# Designing a Nanobody Against a PilZ Domain: Substitutions at One Interface

One arginine gives the site its character. It lies on a strand of the target, in a patch that holds other basic residues, a few acidic ones, and loops rich in small side chains. A binder here must deal with charge of both signs and also find nonpolar surface to cover.

The target was a PilZ domain-containing protein from Planctomycetota, and the sequence used may be one domain of it. PilZ domains are best known as bacterial receptors for the second messenger cyclic di-GMP. The binder was a nanobody of 118 residues, numbered sequentially along the chain shown. All structures were modelled, and every effect on binding was judged from a computed interface score, not an experiment.

Target sequence: MTTHDETVHGTGFISSTLSISGGSPLDGSATLFQLDGERFGEMHSLVELAISDQALEGRTAAPLSAGAAVSLGFEAPGTPARHGEVVKCDPCGEGWRIGIRLADAA

Starting binder sequence: QVQLVESGGGLVQAGGSLRLSCAASRSTSTITIMGWYRQAPGKQRELVADINLNGITDYADSVKGRFTIARDNAKNTAYLQMNSLKPEDTAVYYCNADDLENLEEDLWGQGTQVTVSS

In silico complex, binder last:
């Protein structure tokens, strides 16, 4: 497939638009909202995004807890909100590289 | 399984240059960020430079203006050009990468010695 490999895969509504091996960059930022724990309600901006059907990676200024349940809204047009779980949080420059396992859309 | 294959390094006099390479064993777009960390004897491993899939770079303050990171996305290969090398740059340099399809896996190269003599 020589086109559409940068197309964002979202929830089931958008799931069939383009396939390549692995994920692709996603323009713009995401807003992460924490859904559980002592940090419930915290909002964080994620930038430098890469996304697949099942995972999102980005960079944020503050660390997040592994295992946190989250909601994500995206600036990129046509990208529906997603739910997920934080599975990676590593120092990266002056911020943190965050990996999120995405749930299917409800 | 992705593996990182490192090359480059060696002994160079102060003021000299070296180029490190790091290739992911699978030529796919699933490798999101690639970069180098270094560790001198008795020191903690520290970030040197990284580059994401969009080509956005980050550098440690100690190397800004002297080192340049680049990547060739078609080959899933990153390059670190190290200019104006100082004895303080002597360390083992380790390539690091993330695989979006398996974010929990730590991908590290075996390390490449860089020695800068005065």
């Amino acid at each position: 497939m020589t086109t559409h490999d940068e197309t964002v895969h979202g929830t089931g509504f958008i799931s069939s638009t383009l396939s390549i091996s692995g994920g692709s960059p996603l323009d713009g930022s995401a807003t992460l909202f924490q859904l559980d724990g002592e940090r419930f309600g915290e909002m964080h901006s994620l930038v430098e995004l890469a996304i697949s059907d099942q995972a999102l990676e980005g960079r944020t200024a503050a660390p997040l807890s592994a295992g946190a349940a989250v909601s994500l809204g995206f600036e990129a047009p046509g990208t529906p909100a997603r739910h997920g779980e934080v599975v990676k949080c590593d120092p990266c420059g002056e911020g943190w590289r965050i990996g999120i396992r995405l749930a299917d859309a409800a | 399984q992705v593996q990182l294959v490192e090359s480059g390094g060696g002994l160079v006099q102060a003021g000299g240059s070296l180029r490190l390479s790091c290739a992911a064993s699978r030529s796919t777009s699933t490798i999101t960020i690639m970069g180098w960390y270094r560790q001198a004897p008795g020191k903690q491993r520290e970030l040197v430079a990284d580059i994401n899939l969009n080509g956005i770079t980050d550098y440690a303050d100690s190397v800004k203006g002297r080192f340049t990171i680049a990547r060739d996305n078609a080959k899933n290969t990153a390059y670190l050009q190290m200019n104006s090398l100082k004895p303080e740059d002597t360390a083992v340099y380790y390539c690091n990468a993330d695989d979006l399809e398996n974010l929990e896996e730590d991908l590290w190269g075996q390390g490449t010695q860089v020695t800068v003599s005065s």

The arginine is the target's R97. Its strand neighbors in the site include the basic R59, K88 and R101 and the acidic E57 and D90. The loops contribute G22, G23, P25, E48, A50, C92 and G93, among others. Each candidate below was built from the parent, meaning the best design so far.

## 1. N54->S, I56->G, D58->K, E104->G

With N54->S, I56->G and D58->K in CDR2 and E104->G in CDR3, the predicted hold of the binder on the target loosened. The parent was kept.

Asparagine became the smaller serine, isoleucine lost its side chain, an acid became a base, and a second acid was removed. Neither the parent nor the candidate had a confidently modelled pose, so no contacts could explain the result, and four simultaneous substitutions cannot be told apart.

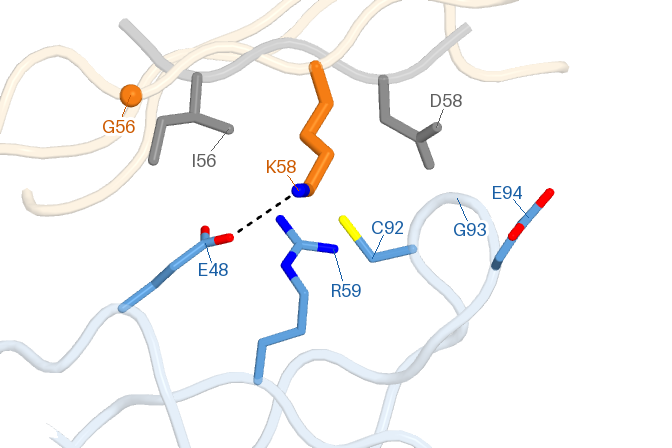
Binder substitutions D58->K and I56->G, old side chains gray and new ones orange, with the target's E48, R59, C92, G93 and E94 in blue. In every panel, a dashed line is a polar contact in that particular model; the text follows the consensus of the predictions, so the two can differ.

## 2. N52->S, L100->N

Bearing the N52->S substitution in CDR2 and L100->N in CDR3, the binder was predicted to bind the target less strongly. The parent again stayed in place.

N52->S shortened a polar side chain, while L100->N exchanged a nonpolar side chain for a polar one. The second is the more drastic change in character, but the model placed neither version with confidence. The cause therefore remained open.

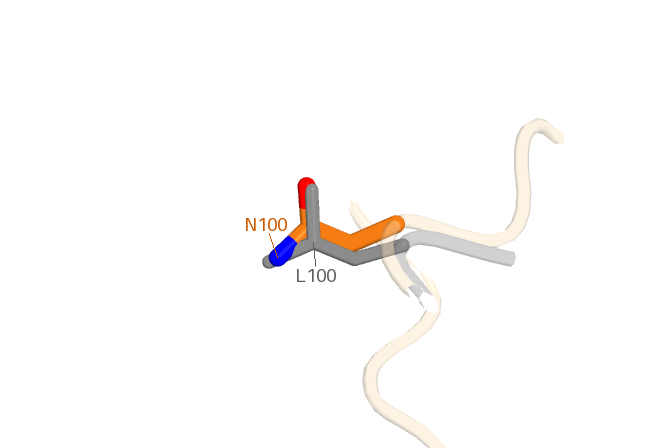
Binder substitution L100->N, with the old binder laid onto the new pose and no target residue close enough to be drawn.

## 3. N54->H, L103->M

Per the model, N54->H in CDR2 and L103->M in CDR3 probably enhanced recognition of the target. This candidate became the parent.

A confident set of contacts now appeared. The binder's H54 packed against the target's P25 and E48, and its side chain hydrogen-bonded to the backbone of L49. The binder's M103 lay against the target's A55, V87, G99 and I100. Methionine is nonpolar and flexible, which plausibly suited that largely nonpolar surface. With no reliable earlier pose for comparison, the gain could not be divided between the two substitutions.

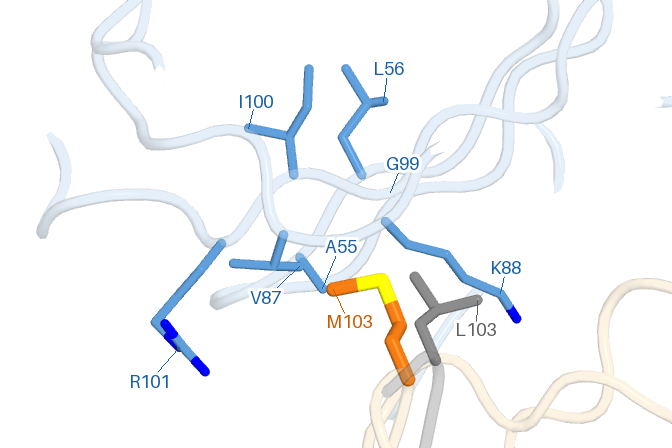
Binder substitution L103->M, with the target's A55, L56, V87, K88, G99, I100 and R101.

## 4. T32->K, G55->Y, M103->Y, E104->Y

Tagged with T32->K in CDR1, G55->Y in CDR2, and M103->Y and E104->Y in CDR3, the binder was predicted to bind the target far less readily. The parent was retained.

In the parent, T32 packed on the target's A50 and hydrogen-bonded to E57, M103 covered its nonpolar patch, and E104 formed a salt bridge with R101. G55 made no steady contact. The candidate had no confident pose, so its new contacts were unknown. One likely contribution was the loss of E104's negative charge, since tyrosine cannot form that salt bridge, but the four substitutions were never separated.

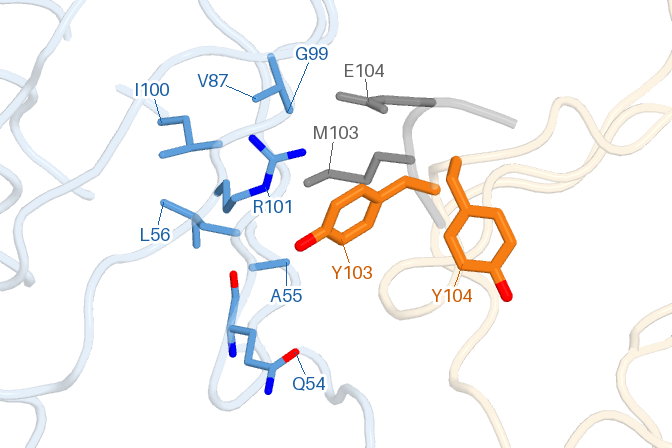
Binder substitutions M103->Y and E104->Y, with the variant laid onto the earlier design's pose and the target's Q54, A55, L56, V87, G99, I100 and R101.

## 5. T32->V, I33->W

T32->V and I33->W, neighbors in CDR1, improved predicted binding by a large margin. The pair was carried forward into a new parent.

V32 gave up the hydrogen bond to the target's E57 but packed on both A50 and E57. W33 still packed on R97, as I33 had. Elsewhere, the binder's D58 gained a salt bridge with the target's R59, L47 reached C92, and D98 packed on K88. In exchange, L100 left L56 and E57, and M103 left V87. Tryptophan's larger aromatic surface may have helped against the arginine, though the pair was tested only together.

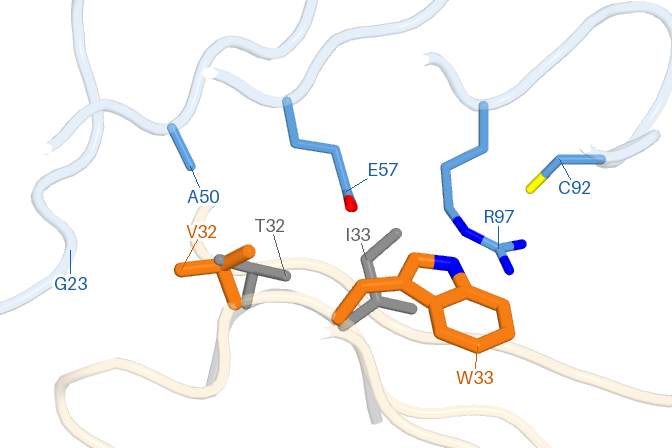
Binder substitutions T32->V and I33->W, with the target's G23, A50, E57, C92 and R97.

## 6. M103->P, E104->G

Set against the parent, the substitution pair M103->P and E104->G, both in CDR3, underperformed it by a wide margin in the model. The parent did not change.

M103 had packed on the target's A55, E57 and G99; P103 instead met A55, V87 and R101. E104 had packed on V87 and held R101 through a salt bridge, whereas G104 made only faint contact with either. Glycine has no side chain to carry a charge, a probable part of the loss. The whole pose also shifted. D106 gained a salt bridge with the target's K88 but came near the like-charged D90, while the contacts of S29 and T30 with the glycine loop were lost.

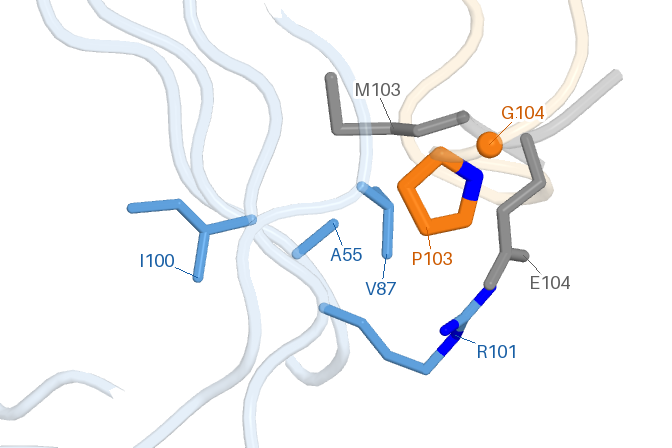
Binder substitutions M103->P and E104->G, with the old binder laid onto the new pose and the target's A55, V87, I100 and R101.

## 7. D98->N, E104->D

With D98->N and E104->D, again in CDR3, the predicted hold of the binder on the target loosened greatly. The parent remained the reference.

D98 had formed salt bridges with the target's K88 and R97 despite lying close to the like-charged E57. N98 kept only a hydrogen bond to K88. At 104 the negative charge survived, but D104 made no steady contact, losing both V87 and R101. Aspartate is shorter than glutamate, so reach may have mattered there as well as charge. A new salt bridge from the binder's D50 to R97 did not make up the difference.

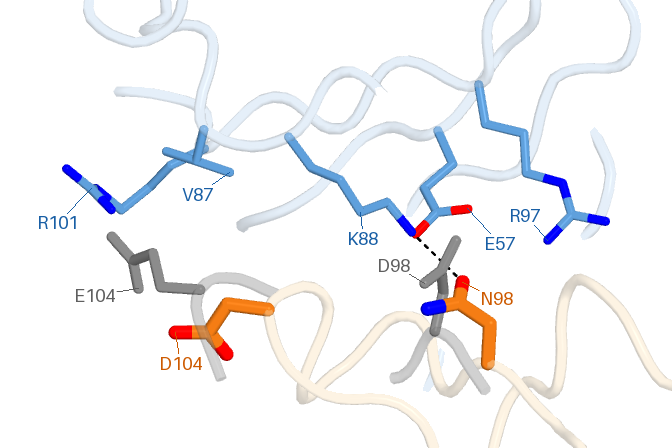
Binder substitutions D98->N and E104->D, with the target's E57, V87, K88, R97 and R101.

## 8. I56->V, D58->S

Bearing I56->V and D58->S, both in CDR2, the binder was predicted to bind the target with about the same strength. The parent was not replaced.

V56 packed on the target's E48 just as I56 had, a modest change between two nonpolar side chains. D58 lost its salt bridge with R59, and S58 only grazed C92 and G93. Elsewhere, D106 gained a salt bridge with K88, and M103 moved from A55 toward K88. The new charge pair may have offset the lost one.

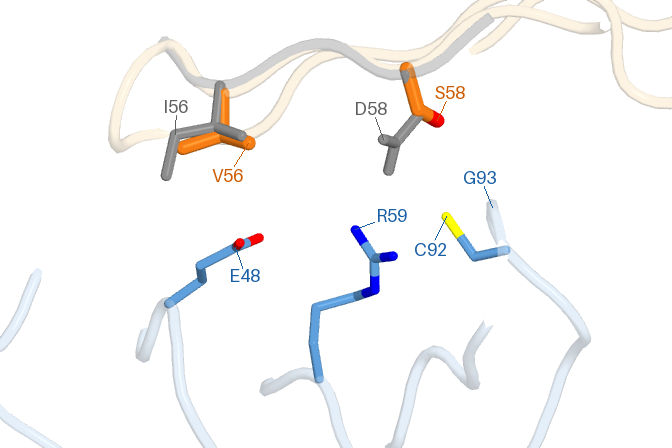
Binder substitutions D58->S and I56->V, with the target's E48, R59, C92 and G93.

## 9. V32->Y, D58->L

Per the model, V32->Y in CDR1 and D58->L in CDR2 probably impaired recognition of the target, and severely. The parent was kept.

V32 had packed on the target's A50 and E57, and D58 had paired with R59. No confident pose was found for the candidate, so the replacements could not be assessed by contact. Tyrosine is much bulkier than valine and may not have fitted beside A50. Loss of the D58 charge seems an incomplete explanation, because D58->S had been tolerated alongside I56->V.

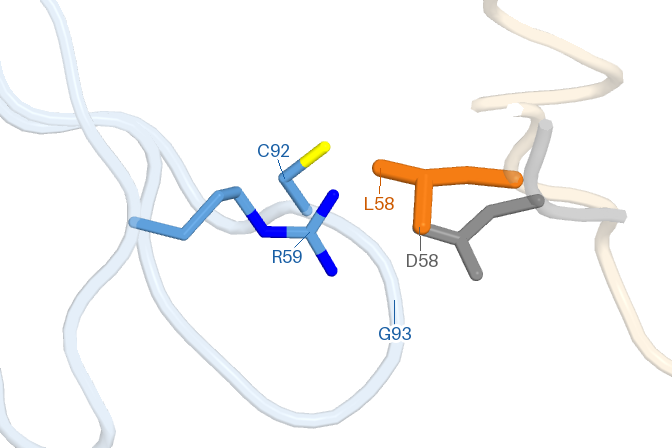
Binder substitution D58->L, with the variant laid onto the earlier design's pose and the target's R59, C92 and G93.

## 10. T30->A, I56->V, N96->Y, L100->I

Tagged with T30->A in CDR1, I56->V in CDR2, and N96->Y and L100->I in CDR3, the binder was predicted to bind the target more readily. It became the new parent.

A30 formed a backbone-to-backbone hydrogen bond with the target's G22 and packed on G23, where T30 had packed on G22. V56 kept E48. Y96, like N96, barely met R97. I100 exchanged S52 for A50 while keeping I51 and A55. W33, itself unchanged, now also packed on R59 and C92, and D58 packed on G93. Contacts from S29, L47 and L53 were lost. The broader tryptophan contact may explain part of the gain, but no single substitution can claim it.

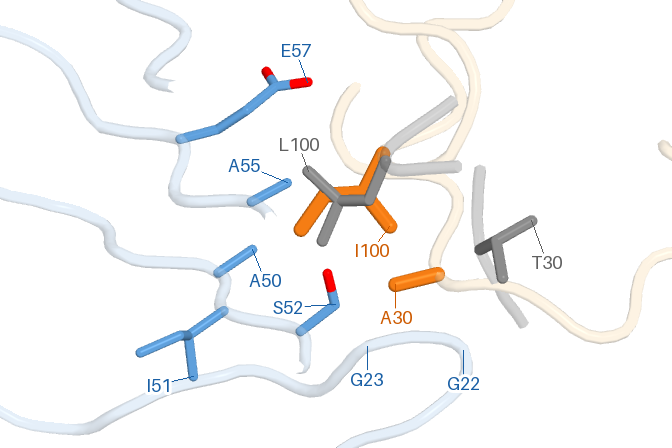
Binder substitutions L100->I and T30->A, with the target's G22, G23, A50, I51, S52, A55 and E57.

## 11. N52->S, Y96->L, D98->S, D106->Y

N52->S in CDR2, with Y96->L, D98->S and D106->Y in CDR3, weakened predicted binding severely. The parent stayed.

The parent's N52 hydrogen-bonded to the target's E48, D98 bridged K88 and R97, and D106 formed a salt bridge with R97 while lying near D90. Y96 had little contact to lose. The candidate had no confident pose. Two acids facing a basic patch had been replaced by neutral residues, a likely though unisolated cause.

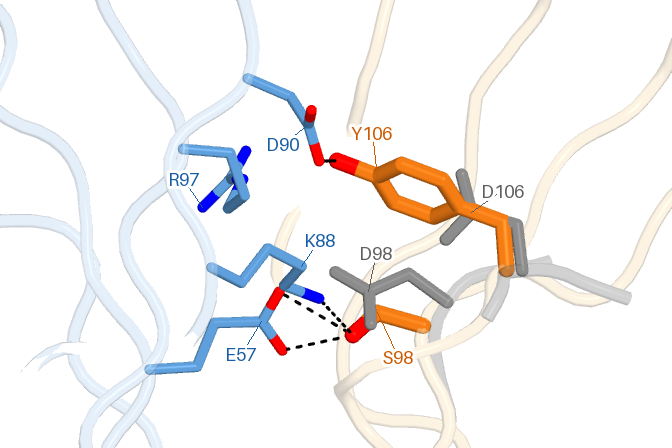
Binder substitutions D106->Y and D98->S, with the target's E57, K88, D90 and R97.

## 12. V32->N, D99->N, E104->L, D106->E

Set against the parent, V32->N in CDR1 with D99->N, E104->L and D106->E in CDR3 underperformed it by a wide margin in the model. The parent was unchanged.

N32 kept A50 and hydrogen-bonded to the target's E57. D99 had barely touched E57, and N99 made no steady contact. L104 packed on G99 but, being uncharged, could not keep the salt bridge with R101. E106 kept the negative charge yet lost steady contact with R97. The pose shifted, and D98 lost R97 too, although D50 and Y96 gained contacts with that arginine. The loss of acidic contacts is a reasonable partial explanation.

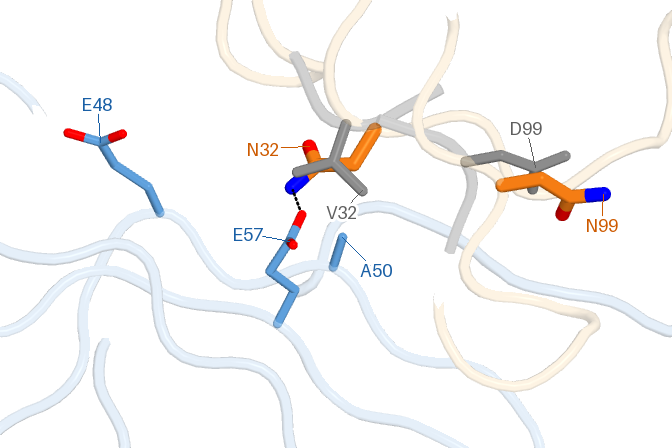
Binder substitutions V32->N and D99->N, with the target's E48, A50 and E57.

## 13. D58->S, E101->V

With D58->S in CDR2 and E101->V in CDR3, the predicted hold of the binder on the target loosened greatly. The parent was retained.

D58 had paired with the target's R59 and packed on G93; S58 only brushed G93. E101 had hydrogen-bonded to S52, and V101, whose side chain cannot do so, made no steady contact. The pose shifted as well. D58->S had been neutral in an earlier pairing, which draws attention to E101->V, but the parent had changed since then, so this was no clean isolation.

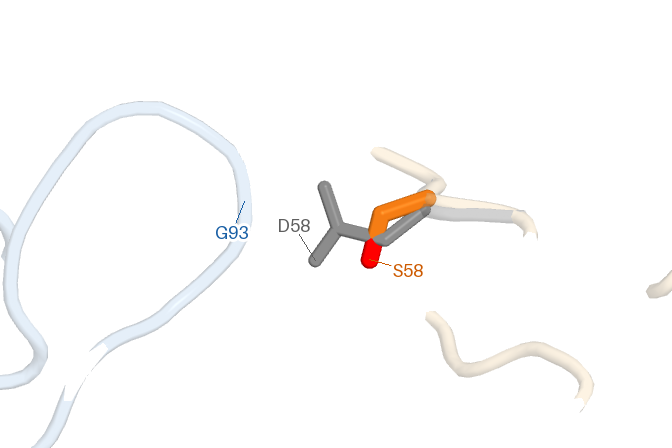
Binder substitution D58->S, with the old binder laid onto the new pose and the target's G93.

## 14. W33->I, M103->L

Bearing W33->I in CDR1 and M103->L in CDR3, the binder was predicted to bind the target much less strongly. The parent held its place.

W33 had packed on the target's R59, C92 and R97; I33 kept only R97. L103 covered the same five residues as M103 (A55, E57, V87, G99 and I100), but the hydrogen bond from the backbone at 103 to K88 was gone. D58 also lost its salt bridge with R59. The smaller, non-aromatic isoleucine probably covered too little surface, though the share due to position 103 is unknown.

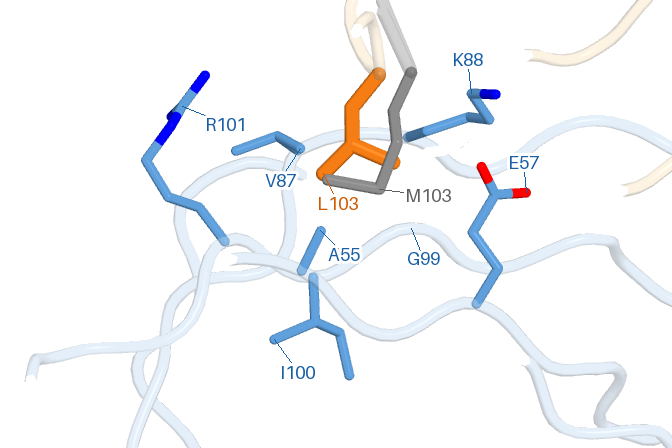
Binder substitution M103->L, with the target's A55, E57, V87, K88, G99, I100 and R101.

## 15. S29->R, D106->Y

Per the model, S29->R in CDR1 and D106->Y in CDR3 probably impaired recognition of the target. The parent was not replaced.

S29 had packed on the target's G22, which R29 barely met. Y106 hydrogen-bonded to both D90 and R97, but a neutral tyrosine could not replace the salt bridge with R97, a plausible part of the loss. D50 and Y96 gained contacts with R97, and I100 gained S52, yet the prediction still fell.

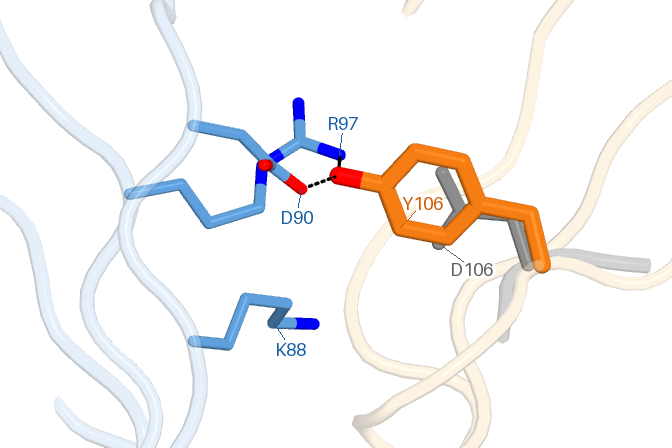
Binder substitution D106->Y, with the target's K88, D90 and R97.

## 16. Y96->N, D106->N

Tagged with Y96->N and D106->N, both in CDR3, the binder was predicted to bind the target far less readily. The parent was kept.

N96 grazed the target's R97 much as Y96 had, so the visible contacts offer little reason to blame that position. N106 lost the salt bridge with R97 and hydrogen-bonded to K88 instead. Asparagine is neutral, which may have cost more than relief from the like-charged D90 returned. D50 gained a salt bridge with R97, while L53 lost A50.

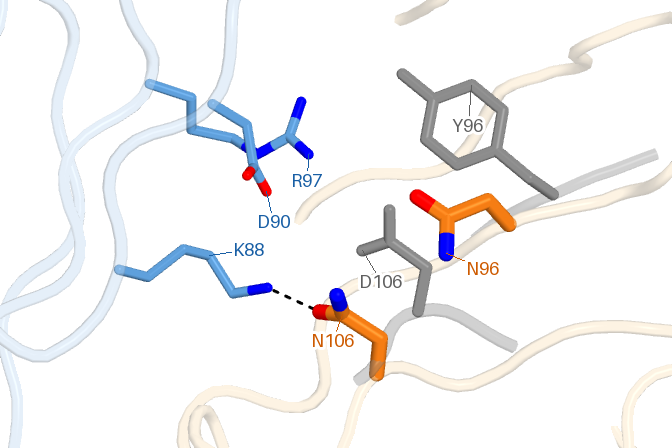
Binder substitutions D106->N and Y96->N, with the target's K88, D90 and R97.

## The best design

The best design overall was the candidate carrying T30->A, I56->V, N96->Y and L100->I on top of N54->H, L103->M, T32->V and I33->W. It was predicted to bind far better than the starting design, through a confidently modelled interface.

Final binder sequence: QVQLVESGGGLVQAGGSLRLSCAASRSTSAIVWMGWYRQAPGKQRELVADINLHGVTDYADSVKGRFTIARDNAKNTAYLQMNSLKPEDTAVYYCYADDIENMEEDLWGQGTQVTVSS

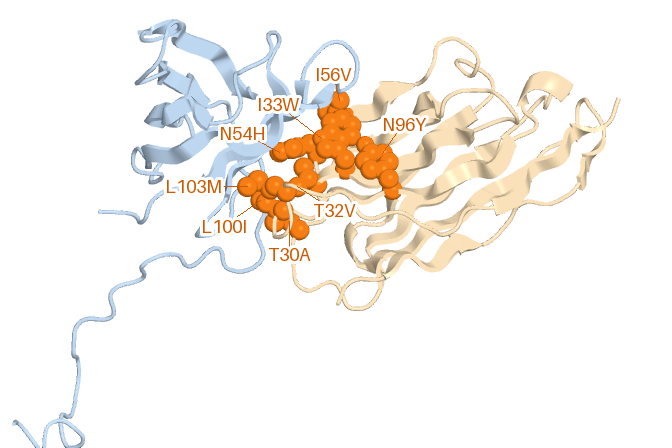
The whole final complex, target pale blue and binder pale orange, with side chains that differ from the start shown as orange spheres.

## What this target wants from a binder

The predictions favored acidic side chains opposite the target's basic residues. In the final model, the binder's D98 met K88 and R97, E104 met R101, D106 met R97, and D58 met R59. Every replacement tried at 98, 104 or 106 belonged to a losing candidate, even where charge was kept, as in E104->D and D106->E. Length therefore seems to matter as well as sign, though none of these substitutions was tested alone. Position 58 was more forgiving: serine was neutral in one pairing and part of a large loss in another.

Nonpolar surface came next. The predictions favored tryptophan at 33, across R59, C92 and R97, and methionine at 103, against A55, V87, G99 and I100. Valine at 32 suited A50 and E57, while lysine, tyrosine and asparagine there all appeared in losing sets. Isoleucine at 100 and valine at 56 belonged to the best design, but their separate effects are unknown.

Polar contacts completed the interface: H54 to the backbone of L49, N52 to E48, and E101 to S52. Near G22 and G23, the small S29 and A30 were retained.

The predictions advise against neutralizing the CDR3 acids, shrinking W33, or placing proline or tyrosine at 103. They also caution against judging a substitution by one new contact, since several losing candidates gained a salt bridge or hydrogen bond to R97 and still fell behind.